# Designing a minibinder against a conserved domain protein

The target, known here as Conserved domain protein, poses a mixed chemical problem. Its site spans helices and loops, with aromatic rings and small aliphatic groups lying beside charges of both signs. An 83-residue minibinder has to cover the nonpolar surface while giving those charges suitable partners. All structures and binding effects here come from computation, not experiment.

Target sequence: MTNRATCRIIETLGSPTTDAAIGCLIGLGHHELADKLAAAEYDRDFWQRSLDKLPRNSELAGADDNDNADPFWAFKYKDVAAGDLAFSNLTAAQKEVNRLSAEVEEIRQQMILQLPLGTYEDHLGL

Starting binder: MSEEEKREIARQLRELIKDPKGKELGIDLLVQAMGKSREEVEEIVRKVENGEELDKSEGEYYALDMAVDYLKMMRRKEEMANQ

The predicted pose of the binder on its target:
């Protein structure tokens, strides 16, 4: 693999949740990390969509009216149980995306260090 | 939510719970999403299985829709794990 191709992969891995980054991870042989990251992103997106579908108590009051007495209660959903379920799972999935993205960043940094000195900086025009 | 959307949610849930594993997962999720006893949820699921009309509020149909989406997601995950 050429240094130019390596620099392109390093750049791509800077946005770890993209399809291109997932493809790069597979090409580098990080199949388990790629699968886990894709699955975690899928879970996050699922629970975000679920939460977005739920009717909210503050829907009629306006989203940016922050002179309310308690902003934490403004986020409650009309169906509290469904809202709590979706929000809890969204939070857990986002934490997993963040954890796996940190692993991708570690790989990215190791790839930069394995290039000849100054090579990645020259690629960026620095 | 339209009556057509409600009927489609019930139809999809009925199909997904024909699989006993899907039925158990659906009940577990609905207990949490509806905040109801397991017995109450099992009665709802029985009506869905039998094609009985559900006299449920708009909010409860959002929980049923969540169960439909969840079971579809779990089925897809299981299919990918078997490939």
């Amino acid at each position: 693999m050429t240094n130019r191709a390596t620099c392109r992969i390093i750049e791509t891995l800077g946005s770890p949740t993209t399809d291109a980054a997932i493809g790069c991870l597979i090409g580098l042989g990080h199949h388990e990390l790629a699968d886990k990251l894709a699955a975690a992103e899928y879970d996050r997106d699922f629970w975000q969509r679920s939460l977005d579908k739920l009717p909210r108590n503050s829907e009629l009051a306006g989203a940016d009216d922050n002179d309310n007495a308690d902003p934490f209660w403004a986020f409650k959903y009309k169906d509290v149980a469904a809202g709590d379920l979706a929000f809890s799972n969204l939070t857990a999935a986002q934490k997993e995306v963040n954890r796996l993205s940190a692993e991708v960043e570690e790989i990215r940094q190791q790839m930069i260090l394995q290039l000849p000195l100054g090579t990645y900086e020259d690629h960026l025009g620095l | 939510m339209s009556e057509e959307e409600k009927r489609e949610i019930a139809r999809q849930l009925r199909e997904l719970i024909k699989d006993p594993k899907g039925k158990e997962l659906g009940i577990d999720l609905l207990v949490q999403a509806m905040g109801k006893s397991r017995e109450e949820v099992e009665e709802i699921v029985r009506k869905v299985e039998n094609g009985e009309e559900l006299d449920k509020s708009e909010g409860e149909y959002y929980a049923l829709d969540m169960a439909v989406d969840y079971l579809k997601m779990m089925r897809r995950k299981e299919e990918m794990a078997n490939q």

Binder helix 2 places L29 and Q32 against target L85, and A33 against target A82. Along binder helix 4, Y62, M66, Y70 and M73 cover a strip running from target P55 and L54 past W47 and F46 to Y42. Binder D65 and D69 form salt bridges with target K53, as binder K77 does with target D43.

Every mutation is in the binder, and each round is compared with the running best, initially the starting design.

## Round 1: M34I + Y70A

M34I + Y70A is predicted to be strongly deleterious and is dropped. Binder M34 only grazes target A81, whereas Y70 lies against target F46 and W47. The variant cannot be placed reliably. Removing the ring plausibly leaves those aromatics uncovered, though M34I may contribute.

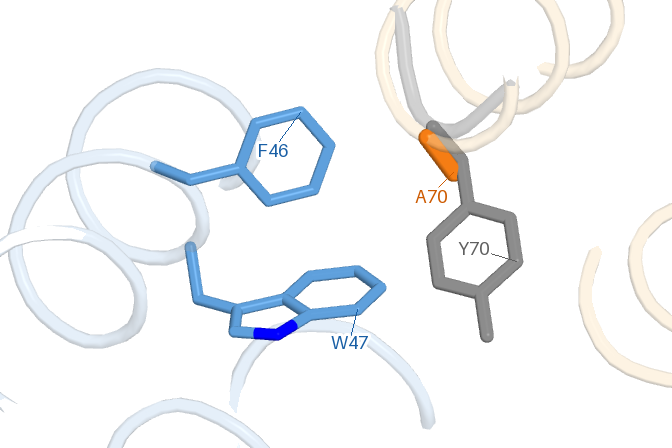
Y70A overlaid on the earlier pose, with the old side chain gray, the new one orange, and target F46 and W47 blue. In every panel, a dashed line is a polar contact in that particular model; the text counts only contacts that most of the models share.

## Round 2: L29Q + M34V

L29Q + M34V is predicted to weaken binding greatly and is discarded. The modelled pose becomes uncertain. Glutamine puts a polar amide where leucine meets target L85, and β-branched valine suits a helix less well than methionine. Either could matter.

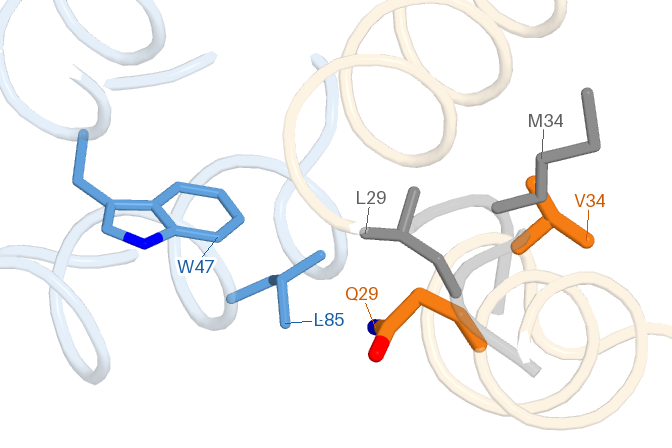
L29Q and M34V with target W47 and L85.

## Round 3: Y62F + K77R

Y62F + K77R is predicted to be very damaging, so the running best stands. Binder F62 still touches target P55, and R77 keeps the salt bridge to target D43. However, R77 gives up the lysine's packing on target Y42, and binder D65 loses its bridge to target K53. Conservative swaps can evidently disturb contacts elsewhere.

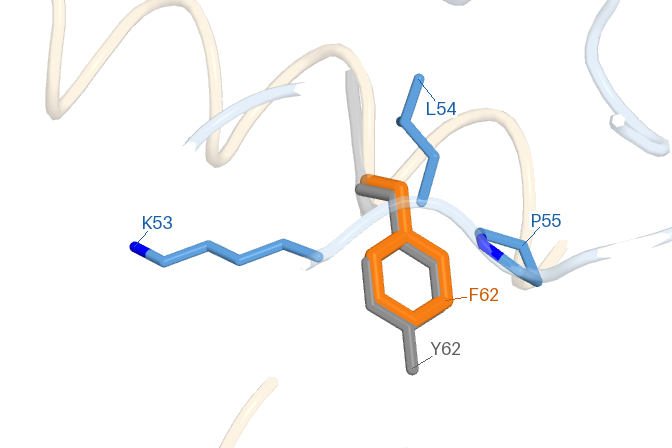
Y62F beside target K53, L54 and P55.

## Round 4: K56I + M66R

K56I + M66R is predicted to destabilize the complex severely and is not kept. Binder K56 is a loop residue without lasting target contact, while M66 nestles against target L54 and A82. No dependable pose emerges, perhaps because a charge fits poorly among these nonpolar groups.

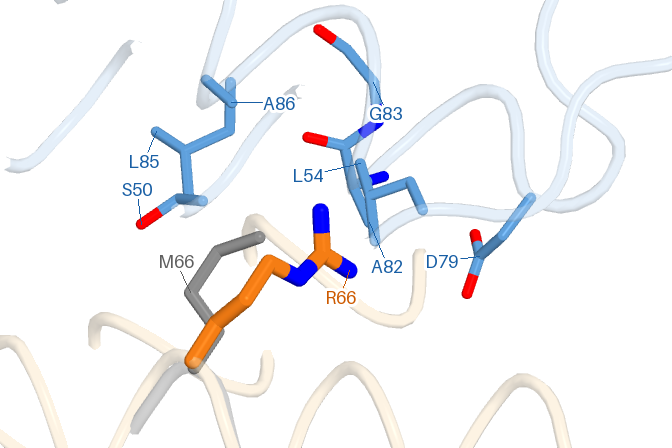
M66R overlaid on the earlier pose, near target S50, L54, A82 and L85.

## Round 5: Y70R + M73A

For Y70R + M73A, the predicted effect is strongly deleterious, and the pair is dropped. The original side chains together cover target Y42, F46 and W47. Trading a ring for a charge and truncating the methionine probably strips much of that cover, although the pose is too uncertain to tell.

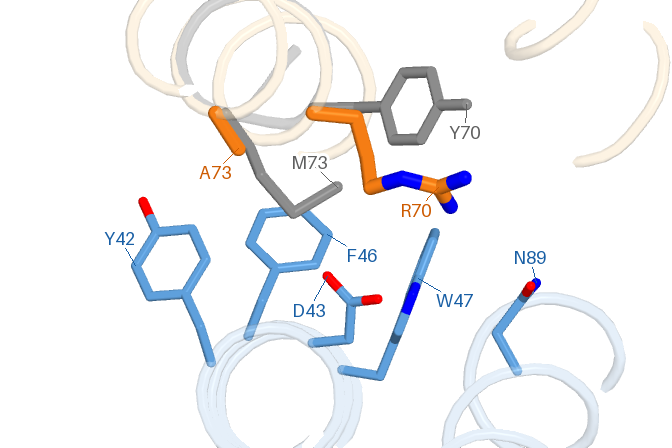
Y70R and M73A overlaid on the earlier pose, near target Y42, D43, F46 and W47.

## Round 6: A33S + D65I

A33S + D65I is predicted to weaken binding sharply and is set aside. Binder A33 sits close enough to target A82 for a backbone hydrogen bond, so even a hydroxyl might crowd it. Isoleucine cannot replace the salt bridge from binder D65 to target K53. The variant has no reliable placement.

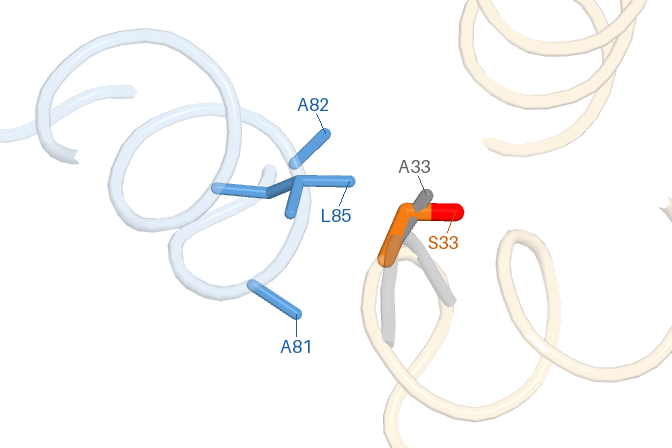
A33S overlaid on the earlier pose, beside target A81, A82 and L85.

## Round 7: A63F + D65N

A63F + D65N is predicted to be highly damaging and is discarded. Binder A63 just brushes target D79, where a phenyl ring may lack room. Asparagine keeps the size of D65 but removes the charge facing target K53. Without a trustworthy pose, both explanations remain tentative.

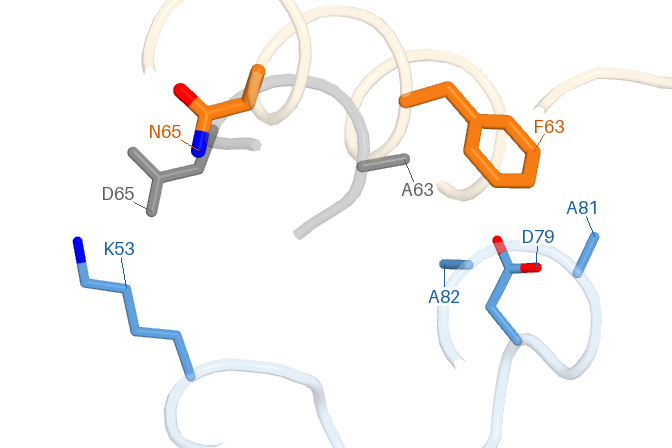
A63F and D65N with target K53, D79, A81 and A82.

## Round 8: L29R + K77G

With L29R + K77G, the complex is predicted to be greatly destabilized, and neither mutation is kept. The binding geometry is unresolved. Arginine brings charge to the contact with target L85, while glycine removes the side chain that meets target Y42 and D43 and may loosen helix 4.

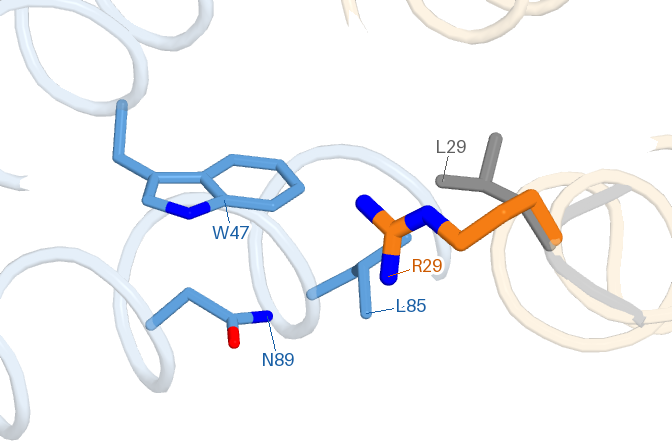
L29R overlaid on the earlier pose, near target W47, L85 and N89.

## Round 9: Q12E + R76N

Q12E + R76N is predicted to be beneficial and becomes the running best. Binder position 12, in helix 1, has no persistent target contact before or after, and position 76 only skims target Y42 as either residue. These contacts do not explain the gain. Both mutations make the binder more negative, so an electrostatic effect is possible.

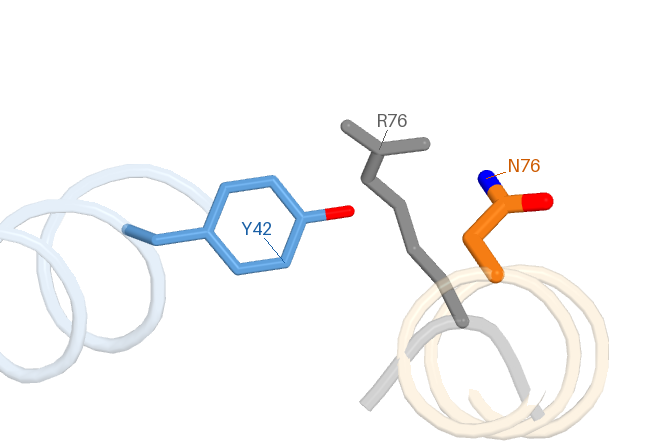
R76N beside target Y42.

## Round 10: S57T + Y70F

S57T + Y70F is predicted to weaken binding greatly, leaving the round 9 design in place. Binder S57 lies in a loop with no stable target contact, and phenylalanine retains the ring that faces target F46 and W47. The pose nevertheless becomes unreliable, which the earlier contacts do not explain.

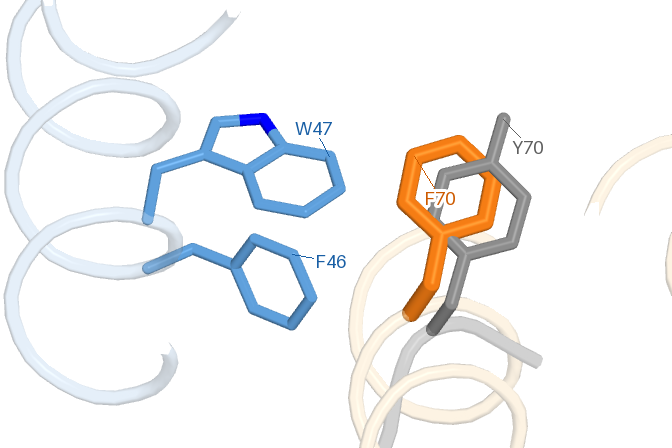
Y70F with target F46 and W47.

## Round 11: G59H + D65H

G59H + D65H is predicted to be severely deleterious and is dropped. Histidine adds bulk at binder G59, which has no regular target contact, and replaces the carboxylate paired with target K53. No clear pose results. Every replacement of D65 has accompanied a large predicted loss, though always alongside another mutation.

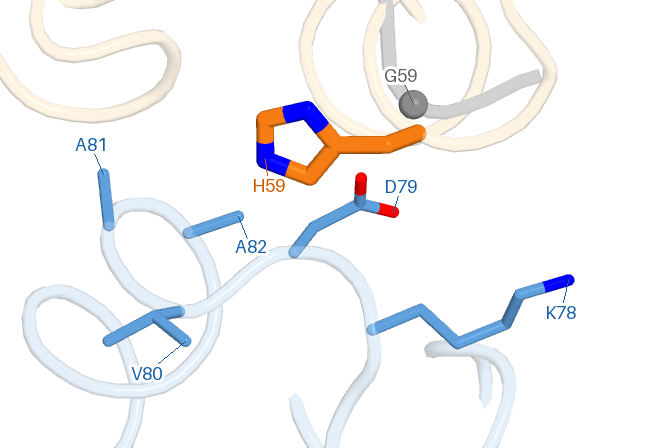
G59H overlaid on the earlier pose, near target K78, D79, V80, A81 and A82.

## Round 12: L29F + Y62I

The pair L29F + Y62I is predicted to be very damaging and is discarded. Both new side chains are hydrophobic, yet the variant cannot be positioned with confidence. Shape may be the issue: phenylalanine is bulkier than the leucine against target L85, and isoleucine lacks the flat face that tyrosine offers target P55.

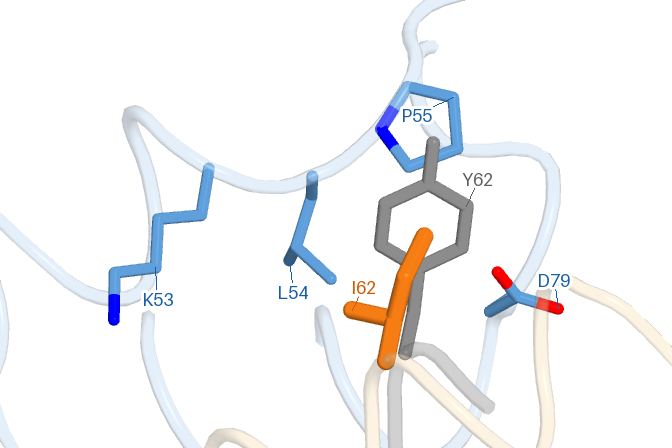
Y62I with target K53, L54, P55 and D79.

## Round 13: M34G + M73I

M34G + M73I is predicted to destabilize the complex substantially and is not retained. Glycine removes the light touch on target A81 and may weaken binder helix 2. Isoleucine may not reach target Y42 and F46 as methionine does. The uncertain pose leaves the cause open.

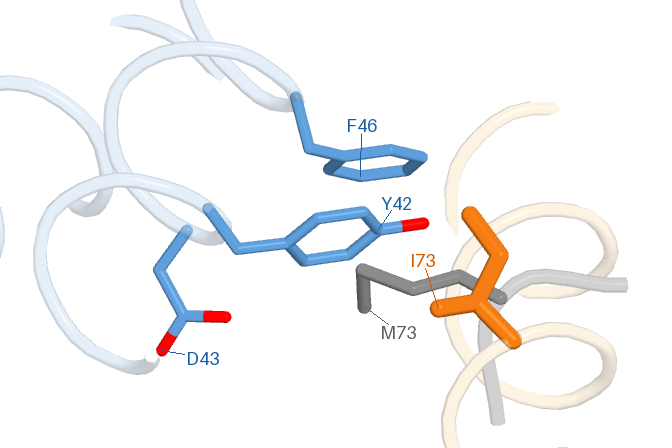
M73I beside target Y42, D43 and F46.

## Round 14: E4K + M66L

E4K + M66L is predicted to weaken binding markedly, so the running best is unchanged. In that design, binder M66 reaches target W47, L54 and A82, but leucine keeps only W47. Methionine's longer, flexible chain seems better able to span this space. Binder position 4 has no sustained target contact either way, although its charge reversal could contribute.

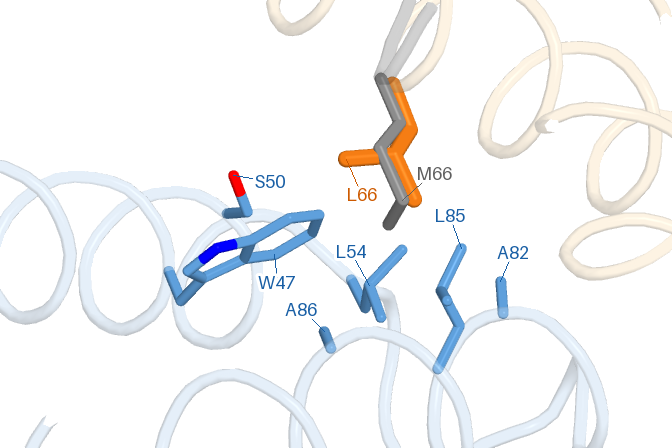
M66L among target W47, S50, L54, A82, L85 and A86.

## Round 15: Q32G + K77F

Q32G + K77F is predicted to be strongly deleterious and is set aside. Glycine lacks the side chain that rests on target L85. Phenylalanine could in principle meet target Y42, but cannot form the lysine's salt bridge to target D43. The model offers no convincing pose.

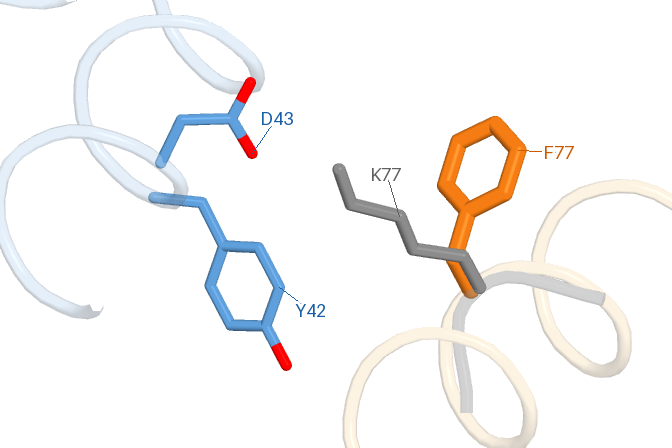
K77F overlaid on the earlier pose, beside target Y42 and D43.

## Round 16: Y70F + M73Y

Y70F + M73Y is predicted to be advantageous and joins Q12E + R76N in the running best. Binder F70 preserves the packing on target F46 and W47. Y73 still covers target Y42 and F46, and now also packs against and hydrogen-bonds to target D43. Elsewhere, binder A33 gains a backbone hydrogen bond to target A81, E58 meets target Y77, and Y62 reaches target L54.

Tyrosine plausibly suits position 73 because it offers a ring to the aromatics and a hydroxyl to the acid, but the pair shares the credit. Since Y70F also appears in round 10, that loss probably reflects S57T or the combination.

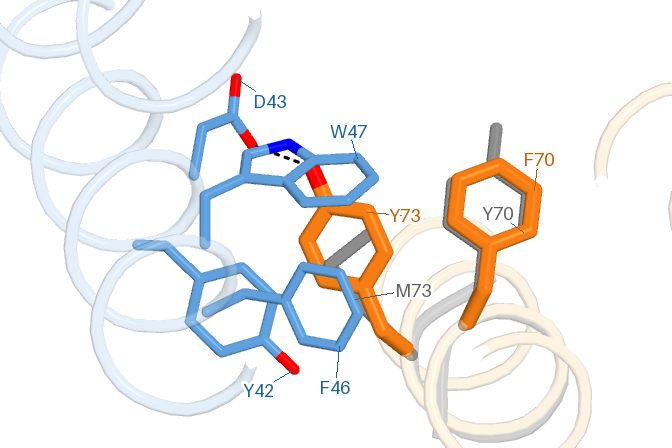
M73Y and Y70F with target Y42, D43, F46 and W47.

## Round 17: A33G + E58Q

A33G + E58Q is predicted to weaken binding greatly and is dropped. Binder G33 keeps the backbone hydrogen bond to target A82, but loses the packing there and the bond to target A81. Target Y77 loses steady contact with binder positions 58 and 62. These small changes appear to loosen the hold on both the target helix and the adjoining loop.

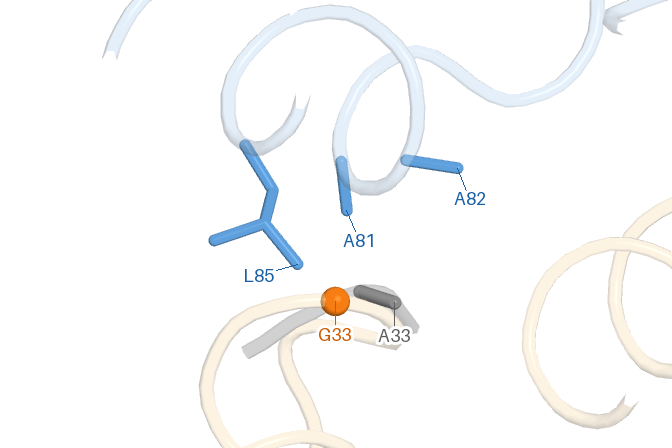
A33G beside target A81, A82 and L85.

## The resulting design

The best design overall is that of round 16, carrying Q12E + Y70F + M73Y + R76N. It is predicted to bind far better than the start, with a confidently modelled interface.

Final binder: MSEEEKREIARELRELIKDPKGKELGIDLLVQAMGKSREEVEEIVRKVENGEELDKSEGEYYALDMAVDFLKYMRNKEEMANQ

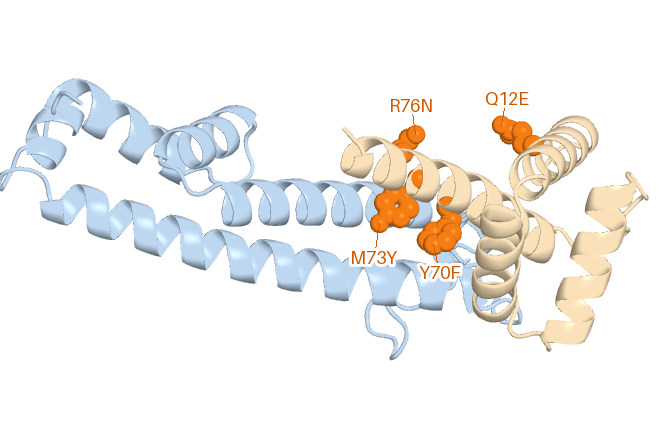
The final complex, with the target pale blue, the binder pale orange, and side chains that differ from the start as orange spheres.

## What this target wants

The predictions favor aromatic cover for target Y42, F46 and W47, supplied by binder F70 and Y73, with the tyrosine also hydrogen-bonding to target D43. Binder M80 adds packing on target Y42. Flexible M66 fits against target L54 and A82, while Y62 lies on target L54, P55 and Y77, the last shared with binder E58.

The favored charges are acids at binder 65 and 69 for target K53, and lysine at binder 77 for target D43. On helix 2, A33 allows backbone bonding to target A81 and A82, while L29 and Q32 cover target L85.

The predictions discourage putting charge into nonpolar contacts, removing salt-bridging groups, cutting interface residues down to glycine or alanine, and assuming that hydrophobic side chains are interchangeable. Because all mutations come in pairs, each preference at a single position remains an inference.